Minibinder substitutions against a putative archaeal zinc protease

The target is the putative ATP-dependent zinc protease domain-containing protein from Candidatus Woesearchaeota archaeon.

Target sequence: MEKRAVYKGKSVVGLVEDVTVFGKNKGKKLRARIDTGATKSSIDKDLVKELGIGPVIGKRWVKSAHGTTLRPVVKIKIKLSKRKMNYKFTIADRKHMRYKILIGQNILQKHFLIDPSK

Starting minibinder sequence: MDIIELLAEILGVSPETARRFYREYRRRAGGLSEEEIYEIFSDARKNPDFRDFIRDHYRSIERSQ

All structures and binding effects here are predicted by computation, not measured in a laboratory.

Step 1. The predicted outcome of F50->H + I61->V + S64->G for target engagement is a large loss. In the parent sequence, binder F50 in helix 4 rests against target K59, L70, R71 and P72, I61 meets target G52, and S64 has no steady partner. The variant cannot be placed reliably. Putting a polar ring at so well connected a position as 50 is a plausible cause, though this step does not isolate it.

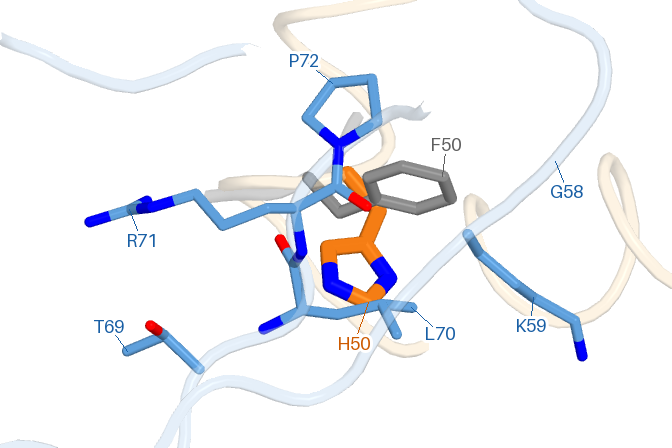
F50->H overlaid on the parent pose near target K59, L70, R71 and P72, with the old side chain gray, the new one orange and target residues blue. Each close-up shows one of several predicted models, with close polar atoms joined by dashes; the discussion ignores those that don't recur across predictions.

Step 2. Y25->W + H57->V probably impairs modelled binding severely. Binder Y25 in helix 2 lies on target P55 and hydrogen bonds to the backbone of target V56, while H57 in helix 4 bonds to the backbone of target I53. Tryptophan lacks the hydroxyl and a valine side chain cannot hydrogen bond, so either could explain why no dependable pose emerges.

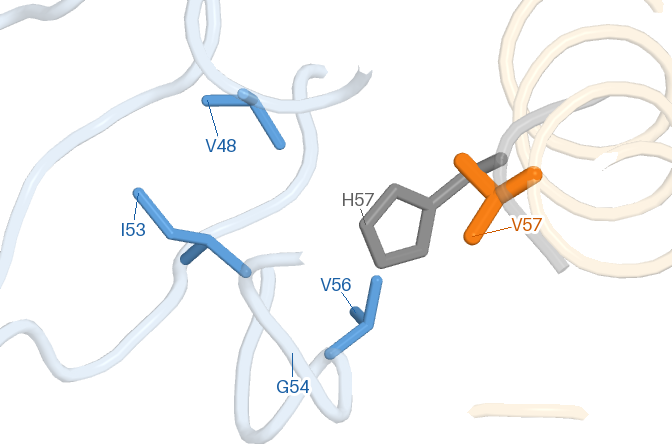
H57->V overlaid on the parent pose beside target I53, G54 and V56.

Step 3. Carrying A29->W + F53->G + H57->W, the modelled complex appears about as stable as that of the parent sequence, which is retained. The binder shifts, setting W29 on target I57 and W57 along target I53, G54 and P55. These gains may be offset by the loss of the F53 ring from target R71 and P72, and of the salt bridge from binder D56 to target K49.

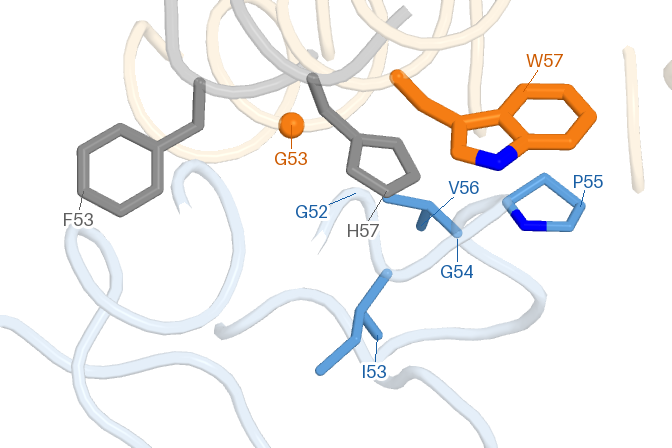
H57->W and F53->G near target I53 to V56, with the old binder overlaid on the new pose.

Step 4. If Y25->W + S60->E + I61->K is introduced, binding is expected to weaken sharply. Binder S60 and I61 originally touch target K49 and G52, and both become charged in a variant with no trustworthy placement. Y25->W is shared with step 2, which casts suspicion on losing the tyrosine's backbone hydrogen bond without proving it responsible.

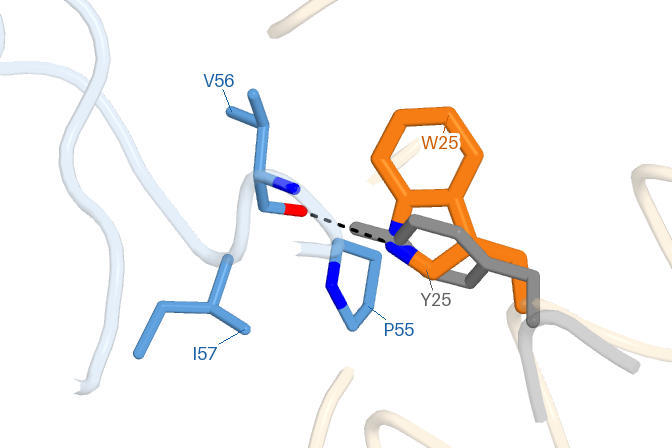
Y25->W beside target P55, V56 and I57.

Step 5. The computed result of D43->V + N47->M + Q65->E is a large loss of engagement. Binder D43 in helix 3 forms a salt bridge with target K59 and, with loop residue N47, touches target L70. Binder Q65 reaches target K24. The new contacts are uncertain, but valine cannot keep the salt bridge, which may contribute.

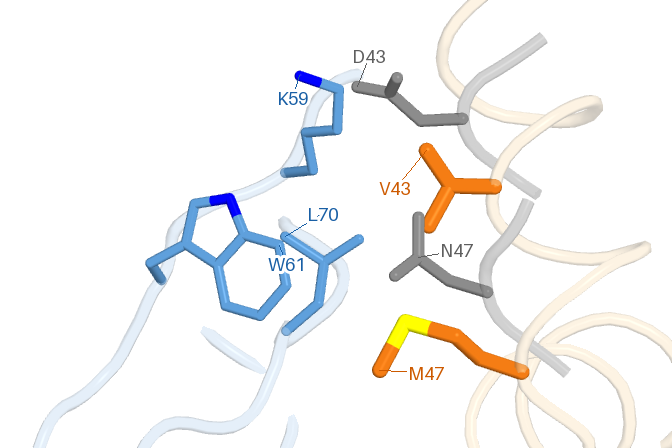
D43->V and N47->M near target K59, W61 and L70.

Step 6. R28->H + I40->V + I61->L is predicted to impair binding. In helix 2, H28 stays on target P55 but lacks arginine's hydrogen bond to the backbone of target G54. In helix 3, the shorter V40 keeps target G58 and lets go of target I57. Binder L61 still meets target G52, so the first two substitutions seem the likelier causes.

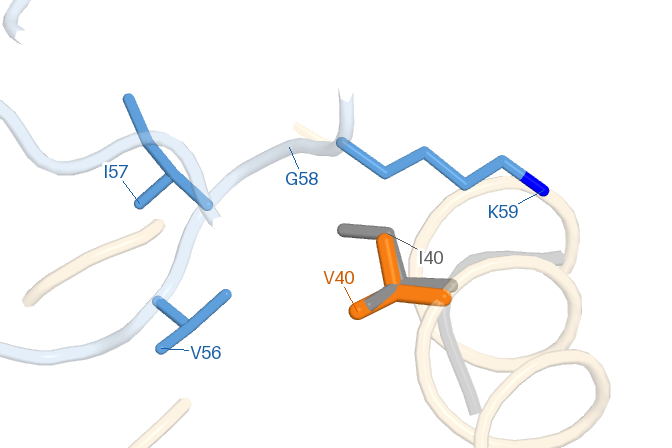
I40->V beside target V56 to K59.

Step 7. With I40->K + N47->Y + D56->E, the predicted complex appears far less stable than with the parent sequence, and its geometry is unresolved. Lysine brings charge to a nonpolar contact with target I57 and G58, tyrosine adds bulk by target L70, and glutamate lengthens the partner of target K49. Any of these could be costly.

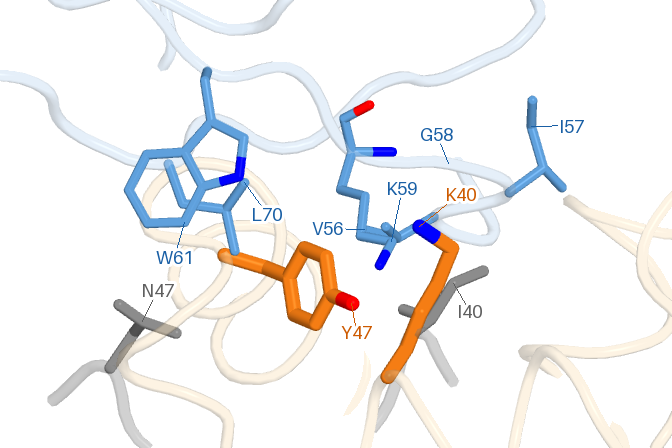
I40->K and N47->Y overlaid on the parent pose near target I57, G58 and L70.

Step 8. If the binder takes A29->P + D56->E, predicted binding will fall steeply. Binder A29 only grazes target P55 and I57, but proline could distort helix 2, which carries Y25 and R28. Glutamate preserves the charge facing target K49, though it also features in the loss at step 7. No reliable pose helps separate the two.

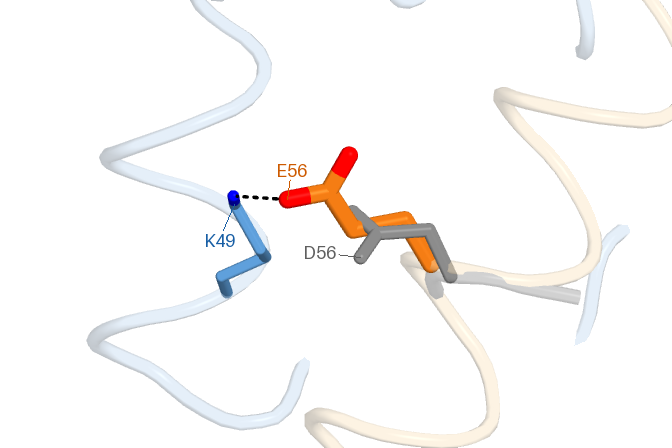
D56->E beside target K49.

Step 9. The modelled outcome of F50->H alone is a large loss, with no well defined complex. This substitution is thus sufficient for a drop like that in step 1. The site formed by target K59, L70, R71 and P72 seems to prefer a nonpolar ring, as even lysine and arginine offer long hydrocarbon stems.

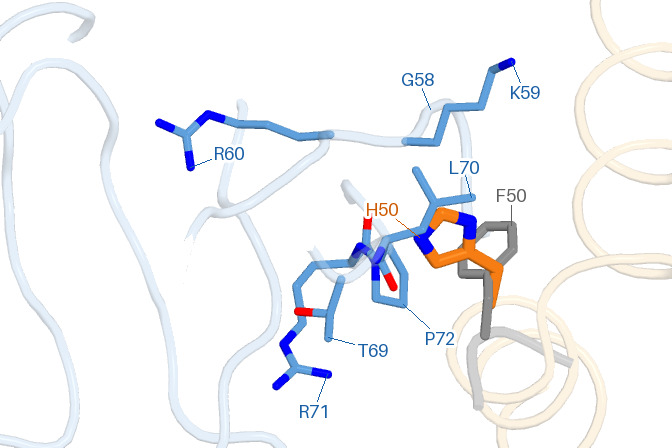
F50->H overlaid on the parent pose among target K59, L70, R71 and P72.

Step 10. D56->W + H57->Y probably improves computed binding by a wide margin, and this variant becomes the parent sequence. W56 trades the salt bridge for packing against target K49 and G52, and Y57 trades a backbone hydrogen bond for contact with target G54 and P55. The binder shifts, bringing I40 and F53 onto target V56. Broader nonpolar contact appears to outweigh the lost polar bonds, though the credit belongs to the pair.

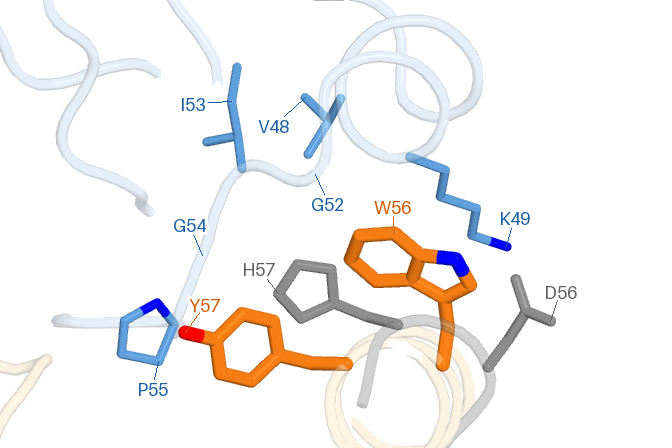
H57->Y and D56->W near target K49, G52, G54 and P55, with the old binder overlaid on the new pose.

Step 11. Carrying Y25->V, the modelled complex looks much less stable than that of the parent sequence and has no clear pose. Valine offers neither a ring to cover target P55 nor a hydroxyl for the backbone of target V56, suggesting that one or both features matter.

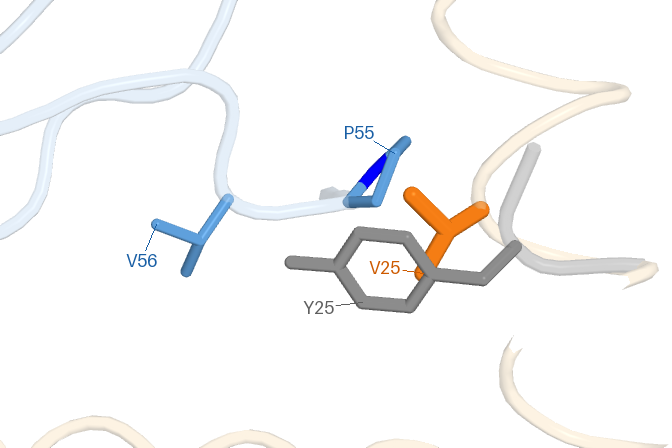
Y25->V beside target P55 and V56.

Step 12. Introducing Y25->M + F50->W + D52->E is expected to weaken binding greatly. Binder D52 has no steady contact, whereas the other substitutions alter two sensitive aromatic positions. Methionine lacks the ring and hydroxyl, and tryptophan may be too large beside target L70 and P72. Without a credible pose, both explanations are tentative.

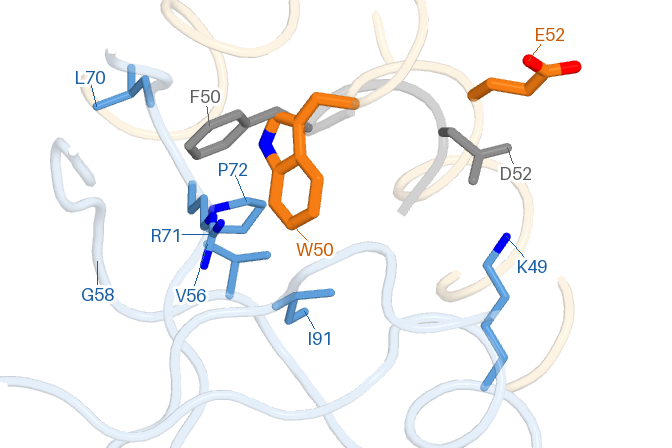
F50->W and D52->E overlaid on the parent pose near target K49, V56, L70 and P72.

Step 13. The predicted effect of Y57->Q on engagement is a loss. Glutamine keeps target P55 and adds a hydrogen bond to the backbone of target V56, but leaves target G54, while binder F50 loses target K59 and R71. The new bond apparently does not make up for the ring's packing.

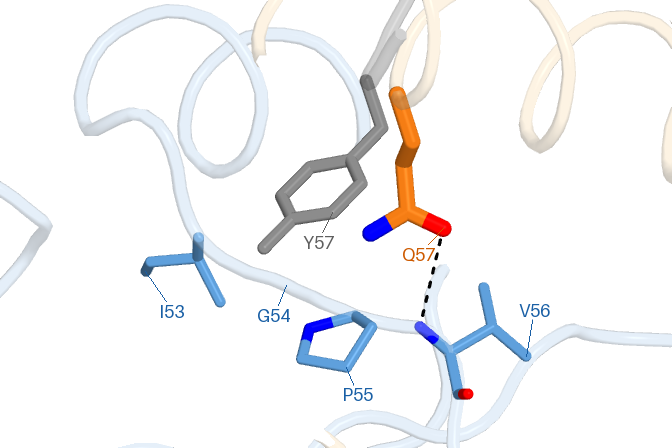
Y57->Q beside target I53 to V56.

Step 14. E39->D + D43->K probably impairs modelled binding heavily. In helix 3, D39 gains a salt bridge to target K59, while K43 loses one and merely lies against that lysine. Binder I40 also slips off target V56. Bringing two positive charges together is a likely, though unisolated, cause.

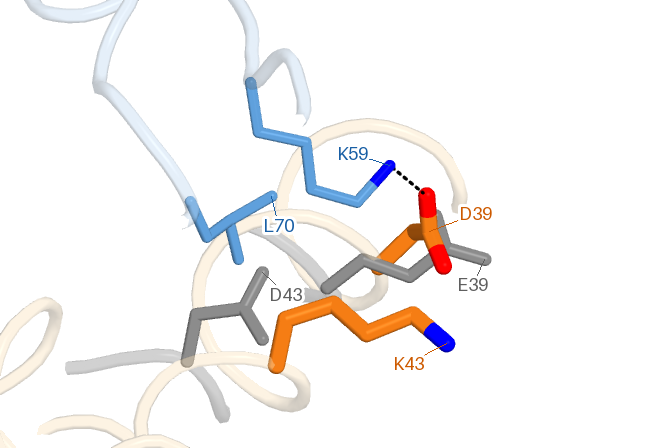
D43->K and E39->D near target K59 and L70.

Step 15. With S60->A, the computed complex appears more stable, and the substitution joins the parent sequence. Serine has no steady contact at this stage and alanine only brushes target K24, so the contacts do not explain the gain. Alanine's greater helix propensity may steady helix 4.

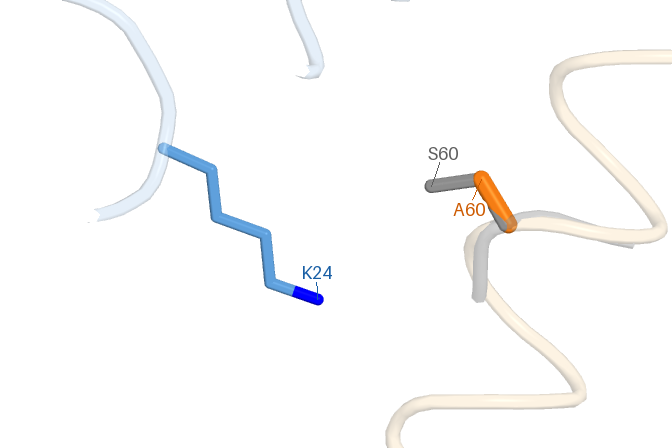
S60->A near target K24.

Step 16. If V13->T + F53->A + R63->A is introduced, binding is predicted to improve, and all three are carried forward. Binder positions 13 and 63 make no lasting contact. Shrinking F53 gives up packing on target V48, K49, V56, V74 and I91, but binder D49 gains a salt bridge to target K45, W56 reaches the same lysine, and A60 meets target G52. Helix 4 may settle better with less bulk, although the other substitutions could contribute.

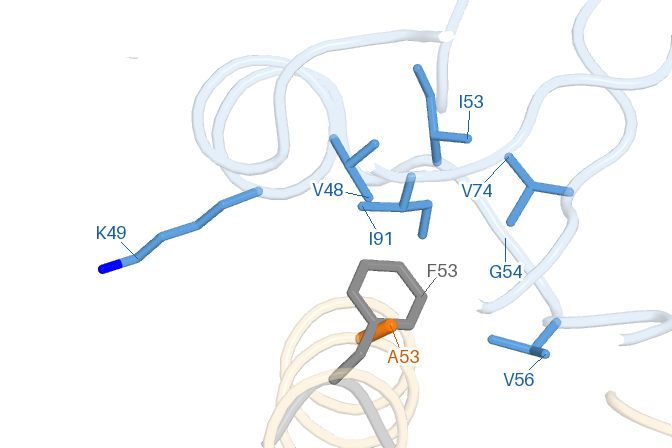
F53->A among target V48, K49, V56, V74 and I91.

Step 17. The computed outcome of D49->E + W56->D is essentially no change, so the parent sequence stays. E49 keeps target P72 and D56 keeps target K49. Both lose target K45, while binder Y57 gains target I53. In this background, neither the tryptophan nor that salt bridge appears essential.

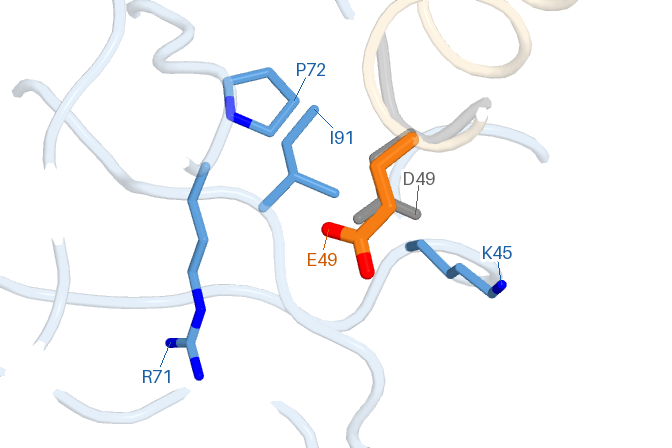
D49->E near target K45, R71 and P72.

Step 18. R26->K + S64->A probably makes no real difference to predicted binding and is not kept. Binder position 26 has no steady target contact with either side chain, and position 64 only skims target K24 and N25, consistent with mild changes outside the main interface.

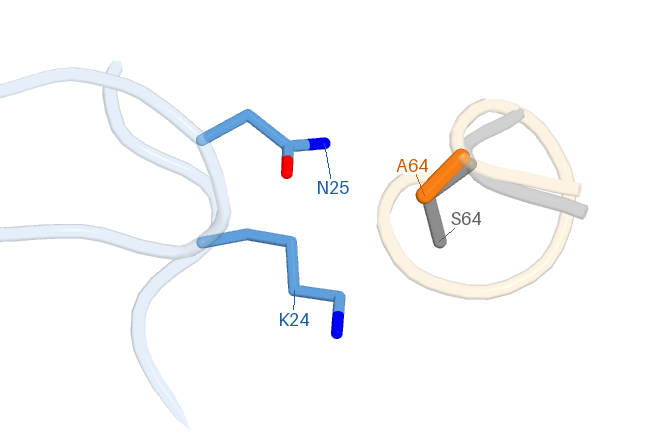
S64->A near target K24 and N25.

Step 19. Carrying I40->L, the modelled complex appears about as stable as that of the parent sequence, which keeps I40. Leucine holds target V56 and I57 and extends to target G58 and K59. The similar size and nonpolar character seem to suffice, and the added contacts bring no evident benefit.

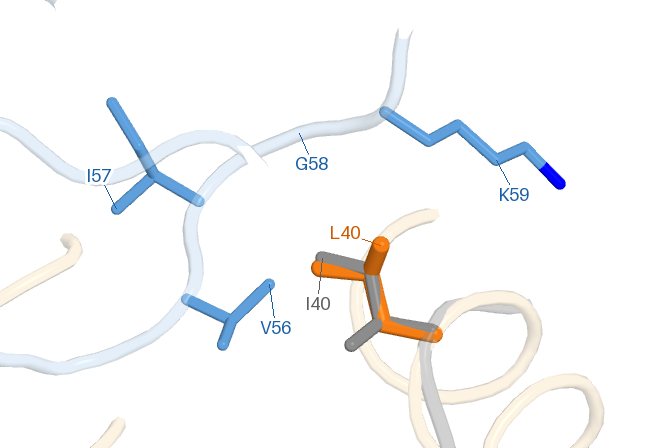
I40->L beside target V56 to K59.

The best design is the one from step 16, carrying V13->T + F53->A + D56->W + H57->Y + S60->A + R63->A. It is predicted to bind far better than the starting design, through a confidently modelled interface.

Final sequence: MDIIELLAEILGTSPETARRFYREYRRRAGGLSEEEIYEIFSDARKNPDFRDAIRWYYRAIEASQ

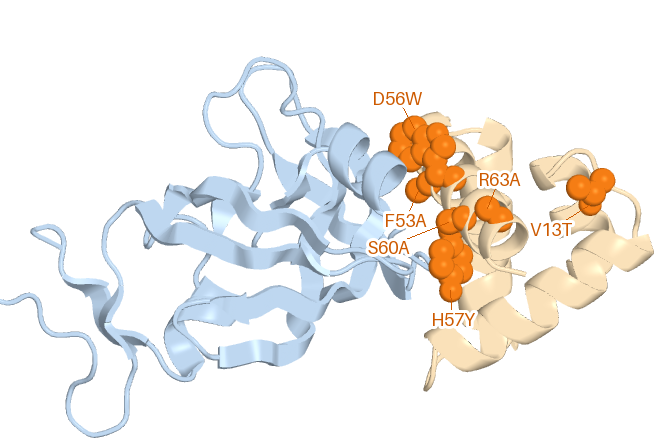
The final complex, with the target pale blue, the binder pale orange and side chains that differ from the start as orange spheres.

The predictions favor a binder that covers target G54 to K59 and L70 to P72 with aromatic and aliphatic side chains. That means tyrosine at binder position 25 for target P55 and the V56 backbone, phenylalanine at 50, an aromatic ring such as tyrosine at 57, and isoleucine or leucine at 40. They also favor an acidic residue at 43 facing target K59 and alanine at 60. Alanine at 53 and tryptophan at 56 appear in gains only alongside other substitutions, and position 56 can return to aspartate in the final background when paired with E49.

The clearest things to avoid in the binder are valine at 25, histidine at 50 and glutamine at 57, each a predicted loss on its own. Combined substitutions also argue, less directly, against other replacements of Y25 or F50, lysine at 40 or 43, and proline in helix 2.